# Substitutions in a minibinder against an HPr family phosphocarrier protein

An exposed isoleucine, flanked by arginines, marks the binding site on the HPr family phosphocarrier protein of Pseudoclavibacter alba. The binder is a helical miniprotein of 89 residues. All structures and binding effects here are computed, and confirming them would take experiments.

Target sequence: MFPELPPRENAERAVRIGDPAGIHLRVAAELAAIAERSGCEVTLNECELRRAIRIVALGIRHGDVVTLRVCGPRAEGVLEELRHVLEGER

Starting binder: SKKKIIKKILKIVLMKLKKHGLGAEDFDVEAILEEHPDEEPEDILDKIIFKVYEKVQKQKEEEDDEEGDEEFFRKFIKKVLKVYDKLLQ

Backbone model:
Amino acid sequence: MFPELPPRENAERAVRIGDPAGIHLRVAAELAAIAERSGCEVTLNECELRRAIRIVALGIRHGDVVTLRVCGPRAEGVLEELRHVLEGER
Amino acid sequence: SKKKIIKKILKIVLMKLKKHGLGAEDFDVEAILEEHPDEEPEDILDKIIFKVYEKVQKQKEEEDDEEGDEEFFRKFIKKVLKVYDKLLQ
Repeated sequence: MFPELPPRENAERAVRIGDPAGIHLRVAAELAAIAERSGCEVTLNECELRRAIRIVALGIRHGDVVTLRVCGPRAEGVLEELRHVLEGER
Repeated sequence: SKKKIIKKILKIVLMKLKKHGLGAEDFDVEAILEEHPDEEPEDILDKIIFKVYEKVQKQKEEEDDEEGDEEFFRKFIKKVLKVYDKLLQ
């Protein structure tokens, strides 16, 4: 594998939580998996998405607005994928 | 050192889960640690909690039990993180 890295991008968006149960562990784990596959650094309200149990501990509820930040390759696409999960129904 | 901290946390996690019908024998702690030899302790903890969550969710779906599992896990996770952070001091 060659060590050349794609350009790093920054994307940020406010997202309203659509799940009636808020960000529970299953959702947090899905977000963490997306972030891990992406190779990007991803935070939700300043908390790294790789820390799924800490995301759950934030106590985010239905209708809350959170800030997603993505830094890395293809950041806009990663952010859109995460947004889809957060705004969608279970 | 980090391995010892994780083992202590896992014992606490499994003891508390016994109240919900999951025994310690349902999880192979040593195998989980061997699968992730170079991971940070908190990353391993995340994976363990997720595996516990999945097992509890499957059992609750089978037992017609309507107790708010998500709120239980949120409180449980907060307690586990409090202990974990204290042990890292």

That isoleucine, target I53, initially meets binder L45, D46 and I49 on helix 3, and I77 and L81 on helix 4. Nearby, acidic binder residues pair with target R50, R51 and R54. Each mutant is made from, and compared with, the parent sequence, meaning the best design so far. All substitutions are in the binder.

(1) With D46L/R74M, the binder is predicted to end up binding far worse. In the parent, D46 hydrogen-bonds to the backbone of target A52 and I53, while R74 on helix 4 rests against target V56. The mutant cannot be placed reliably on the target. A leucine side chain cannot form those hydrogen bonds, a plausible cause, although neither substitution is tested alone.

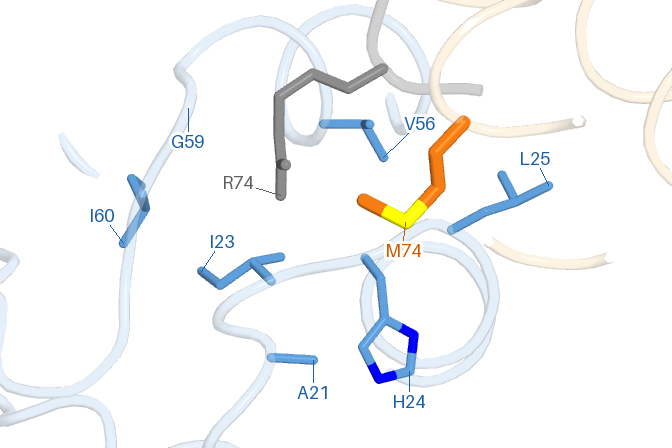
R74M near target H24, L25 and V56, with the old side chain gray, the new one orange and target residues blue. The close-ups each come from a single predicted structure, whose polar contacts are dashed; some don't hold up in repeat predictions, and the text doesn't count them.

(2) Taken as a pair, F50L/I77M appears to disfavor predicted binding strongly. Binder F50 on helix 3 covers target L25 and A29, and I77 lies against target I53 and V56. No dependable binding mode emerges. A smaller leucine and a more flexible methionine may fit this hydrophobic surface less closely.

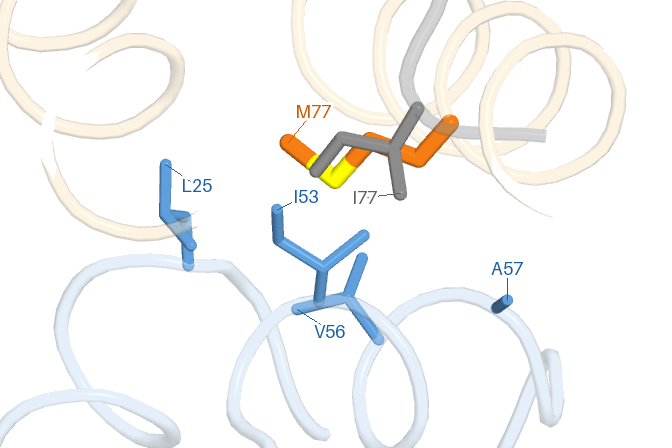
I77M with target L25, I53, V56 and A57.

(3) What E42T/Y53H does is sharply reduce predicted binding. On helix 3, E42 forms a salt bridge with target R54, and Y53 leans on target L25. The new contacts are uncertain, but threonine removes the charge and histidine offers a smaller, more polar ring. Either could matter.

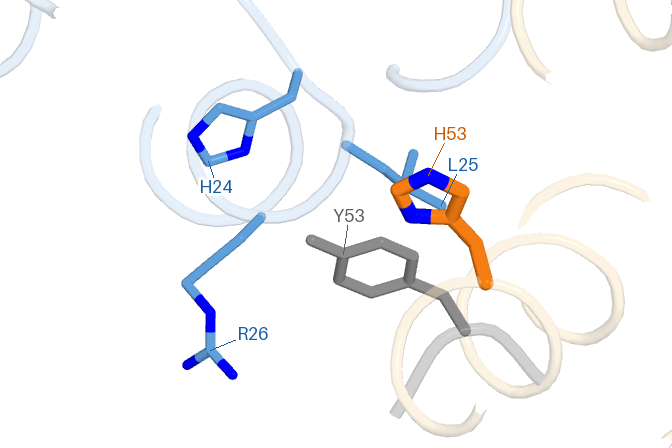
Y53H beside target H24, L25 and R26.

(4) The D46G/L81Q mutant shows much poorer predicted binding. Glycine removes the hydrogen-bonding side chain at 46, and glutamine puts a polar group where L81 contacts target I53 and R54. Both changes could be costly, but the modelled complex is too uncertain to show how.

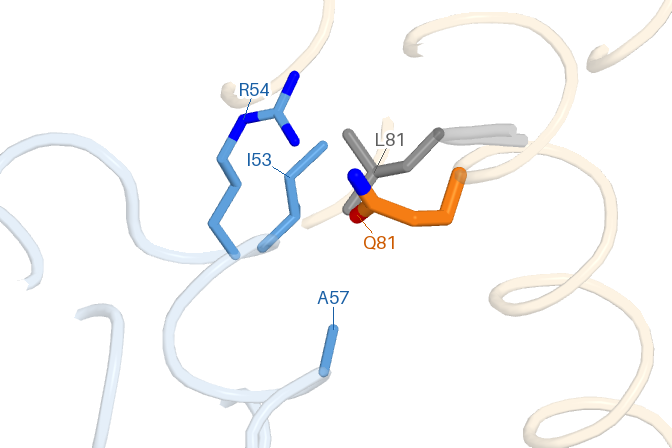
L81Q, overlaid on the parent's pose, with target I53, R54 and A57.

(5) As for V13I/R74K, the binder is expected to bind about as well as before. Position 13 on helix 1 makes no lasting target contact with either residue. K74 trades arginine's contact with target V56 for a hydrogen bond to the backbone of target A21, possibly an even exchange. The starting design remains the parent sequence.

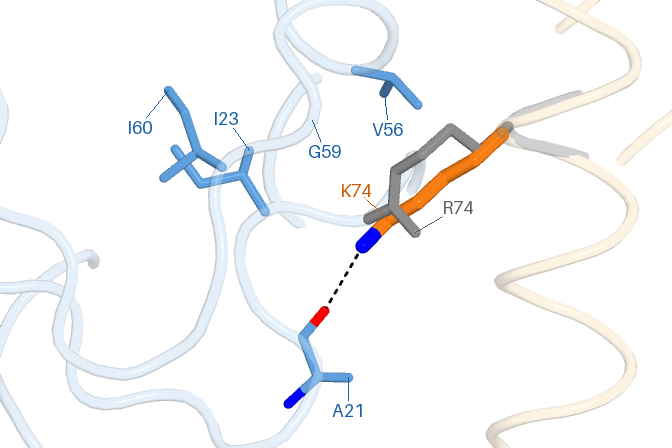
R74K with target A21, V56 and G59.

(6) Taken together, L14K/E70H appears to favor predicted binding strongly. On helix 4, E70 touches only target H24, whereas H70 also reaches target A21. Position 14 on helix 1 stays out of steady contact. Elsewhere, binder Y53 gains a hydrogen bond to target R26, and binder D46 gains a salt bridge with target R51 while losing its bond to the I53 backbone. The histidine ring may seat this edge of the interface better, though K14 could contribute indirectly. This mutant becomes the parent sequence.

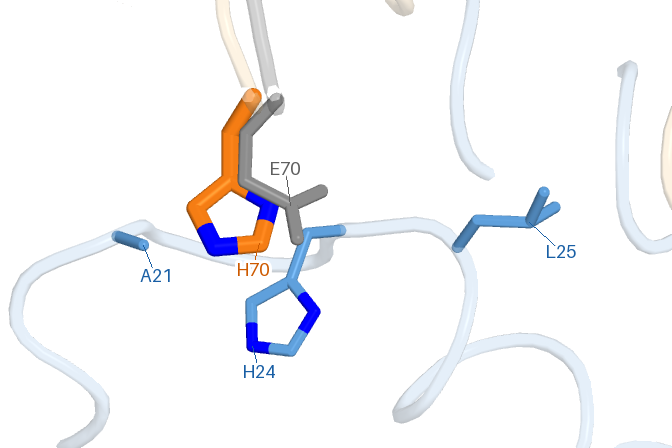
E70H with target A21, H24 and L25.

(7) The computed effect of L81F/Y84H is a large drop in binding. F81 retains leucine's contacts with target I53 and R54, and position 84 on helix 4 only grazes R54 before and after. However, binder L45 loses contact with I53, suggesting that the bulkier ring may disturb the fit around that isoleucine.

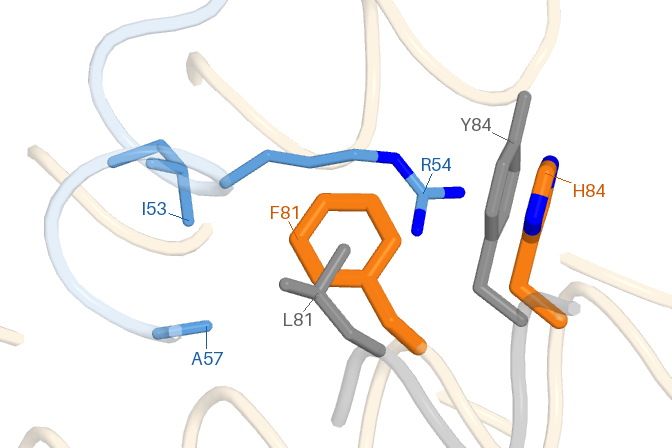
L81F and Y84H with target I53, R54 and A57.

(8) The E42Y/R74W mutant shows far poorer modelled binding. Tyrosine cannot keep the salt bridge from binder E42 to target R54, and tryptophan adds considerable bulk beside target V56. Without a trustworthy structure or single substitutions, these possible causes cannot be separated.

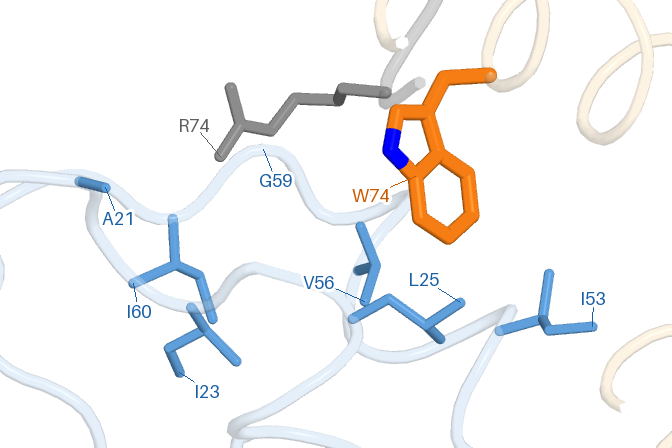
R74W with target A21, L25, V56 and G59.

(9) With D46Q/R74F, the binder ends up with better predicted binding. Q46 gives up aspartate's salt bridge with target R51, but hydrogen-bonds to the backbone of target R50, A52 and I53 and lies along R51, A52 and I53. F74 extends the contact with target V56 to A57 and G59, and binder I77 now reaches target L25. The longer amide probably reaches the backbone more easily, while a flat ring suits a surface of small side chains. Both substitutions enter the parent sequence.

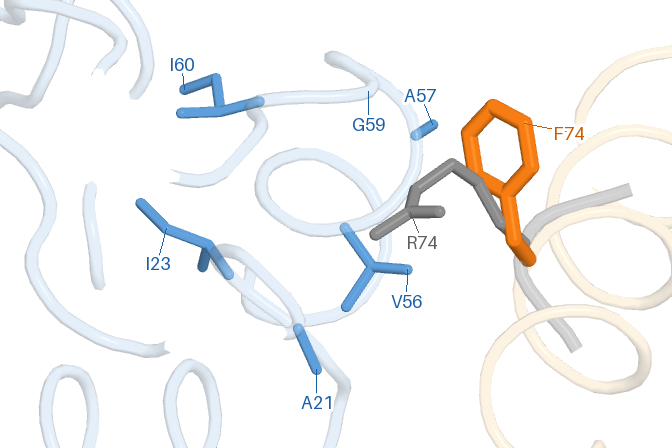
R74F with target V56, A57 and G59.

(10) In combination, H70N/L81D appears to disfavor computed binding heavily. Asparagine removes the ring that meets target A21 and H24, and aspartate replaces the leucine against target I53 and R54. The mutant's placement is unresolved, but burying a carboxylate beside I53 is probably costly, even with an arginine nearby.

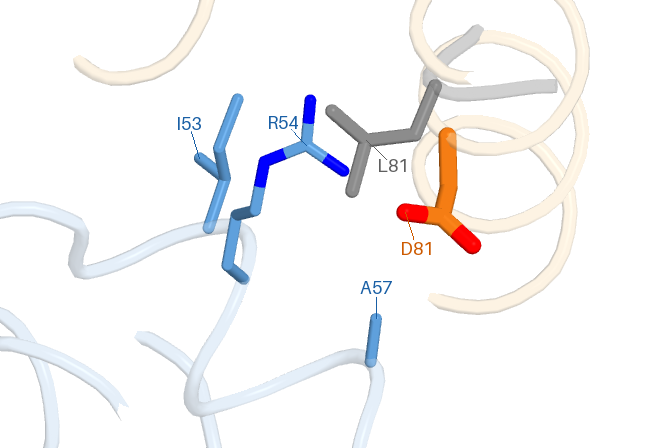
L81D, overlaid on the parent's pose, with target I53, R54 and A57.

(11) What D43E/F74Y does is leave predicted binding about as it was. Y74 keeps the contacts with target V56, A57 and G59, so its hydroxyl seems tolerated. On helix 3, E43 loses aspartate's salt bridges with target R50 and R51 and merely brushes R50. Binder E42 shifts from packing against R51 to pairing with its charge, which may compensate. Neither substitution is kept.

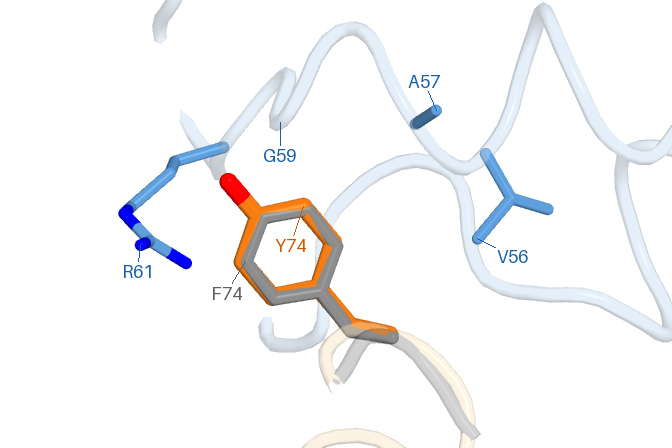
F74Y with target V56, A57, G59 and R61.

(12) The E42P/F50L mutant shows much weaker predicted binding. Proline removes the salt bridge with target R54 and may distort helix 3, while leucine has less surface than F50 to offer target L25, A29 and A52. No credible complex is obtained, and each position is again changed only alongside another.

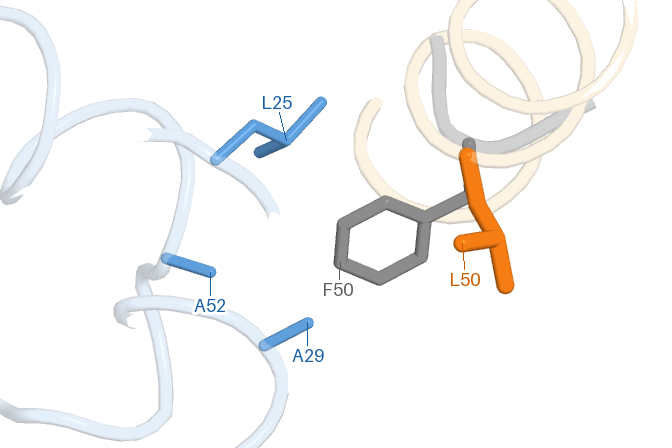
F50L, overlaid on the parent's pose, with target L25, A29 and A52.

(13) As for E25G/Q46D, the binder is predicted to bind worse. Binder position 25 lies in a loop, without persistent target contact in either form. Restoring D46 loses glutamine's hydrogen bonds to the target backbone and leaves only packing against I53; binder I77 also loses target L25. This supports a contribution from Q46, although a more flexible loop could share in the decline.

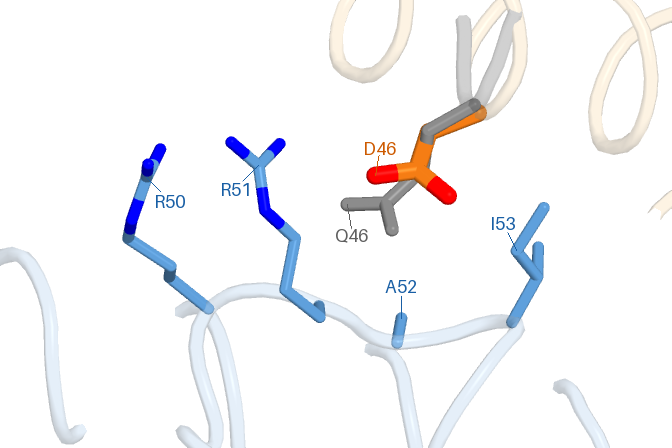
Q46D with target R50, R51, A52 and I53.

(14) Taken jointly, E42W/K78I appears to disfavor modelled binding severely. In the parent, E42 pairs with target R54, and K78 on helix 4 rests on target A57. The mutant's contacts cannot be assigned. Threonine, tyrosine, proline and tryptophan at 42 all accompany large losses, which suggests the acid matters, though each comes with a second substitution.

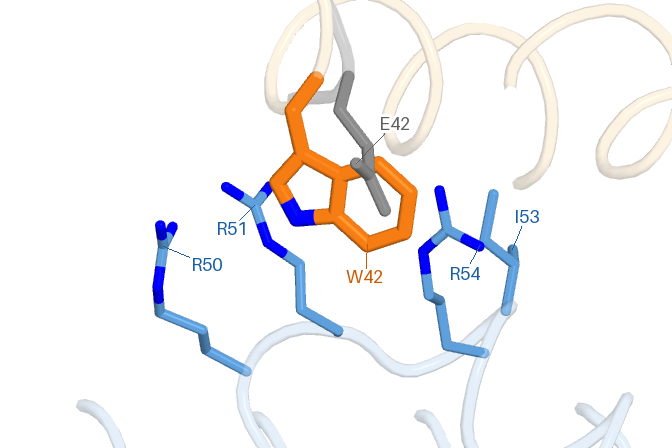
E42W, overlaid on the parent's pose, with target R50, R51, I53 and R54.

(15) What Q57M/F73R does is greatly reduce expected binding. Q57 on helix 3 and F73 on helix 4 only skim target R26 and L25, respectively, and neither replacement holds a contact. Binder Y53 also loses its hydrogen bond to target R26, while F74 and I77 lose target A57 and L25, respectively. One interpretation is that F73 braces neighboring interface residues in a way that a charged arginine cannot.

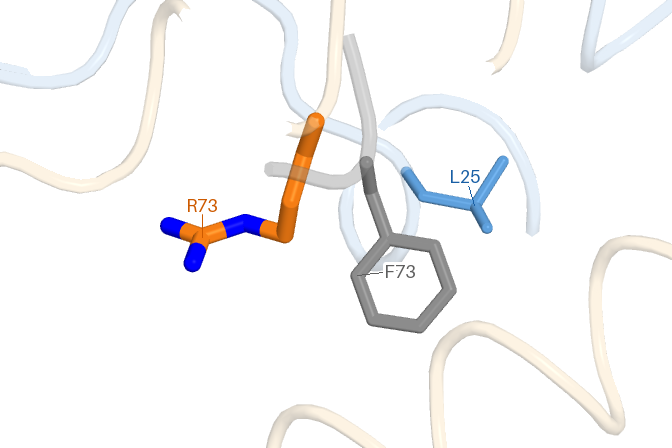
F73R beside target L25.

(16) The A24V/E54D mutant shows better predicted binding. Neither binder position 24, in a loop, nor 54, on helix 3, contacts the target consistently before or after, so the contacts do not explain the gain. Both substitutions are kept.

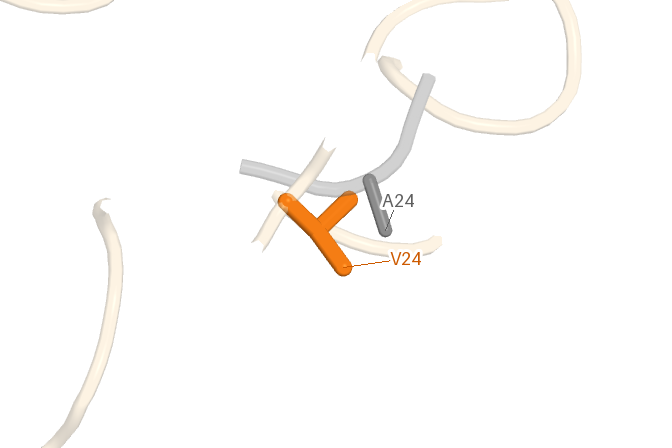
A24V, with no target residue close enough to be drawn.

The best design overall is mutant 16, which carries L14K/A24V/D46Q/E54D/E70H/R74F. It is predicted to bind far better than the starting binder, and its interface is modelled with confidence.

Final binder: SKKKIIKKILKIVKMKLKKHGLGVEDFDVEAILEEHPDEEPEDILQKIIFKVYDKVQKQKEEEDDEEGDHEFFFKFIKKVLKVYDKLLQ

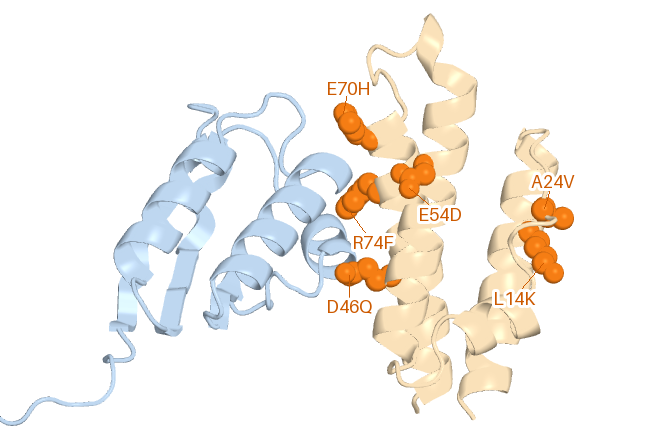
The final complex, with the target pale blue, the binder pale orange and side chains that differ from the start as orange spheres.

For this target, the predictions favor a closely fitted hydrophobic center. Aliphatic binder residues L45, I49, I77 and L81 surround target I53, and aromatic F50 and Y53 cover target L25. They also favor glutamine at 46 to hydrogen-bond with the target backbone, histidine at 70 against target A21 and H24, and phenylalanine or tyrosine at 74 over target V56, A57 and G59. Acidic binder residues E42, D43 and D85 complement the target's arginines, with the strongest case for E42.

Because all substitutions come in pairs, these preferences remain inferences. The predictions argue against removing the acid at 42, placing leucine or glycine at 46, shrinking F50, making L81 polar or bulkier, and putting a charge in place of F73.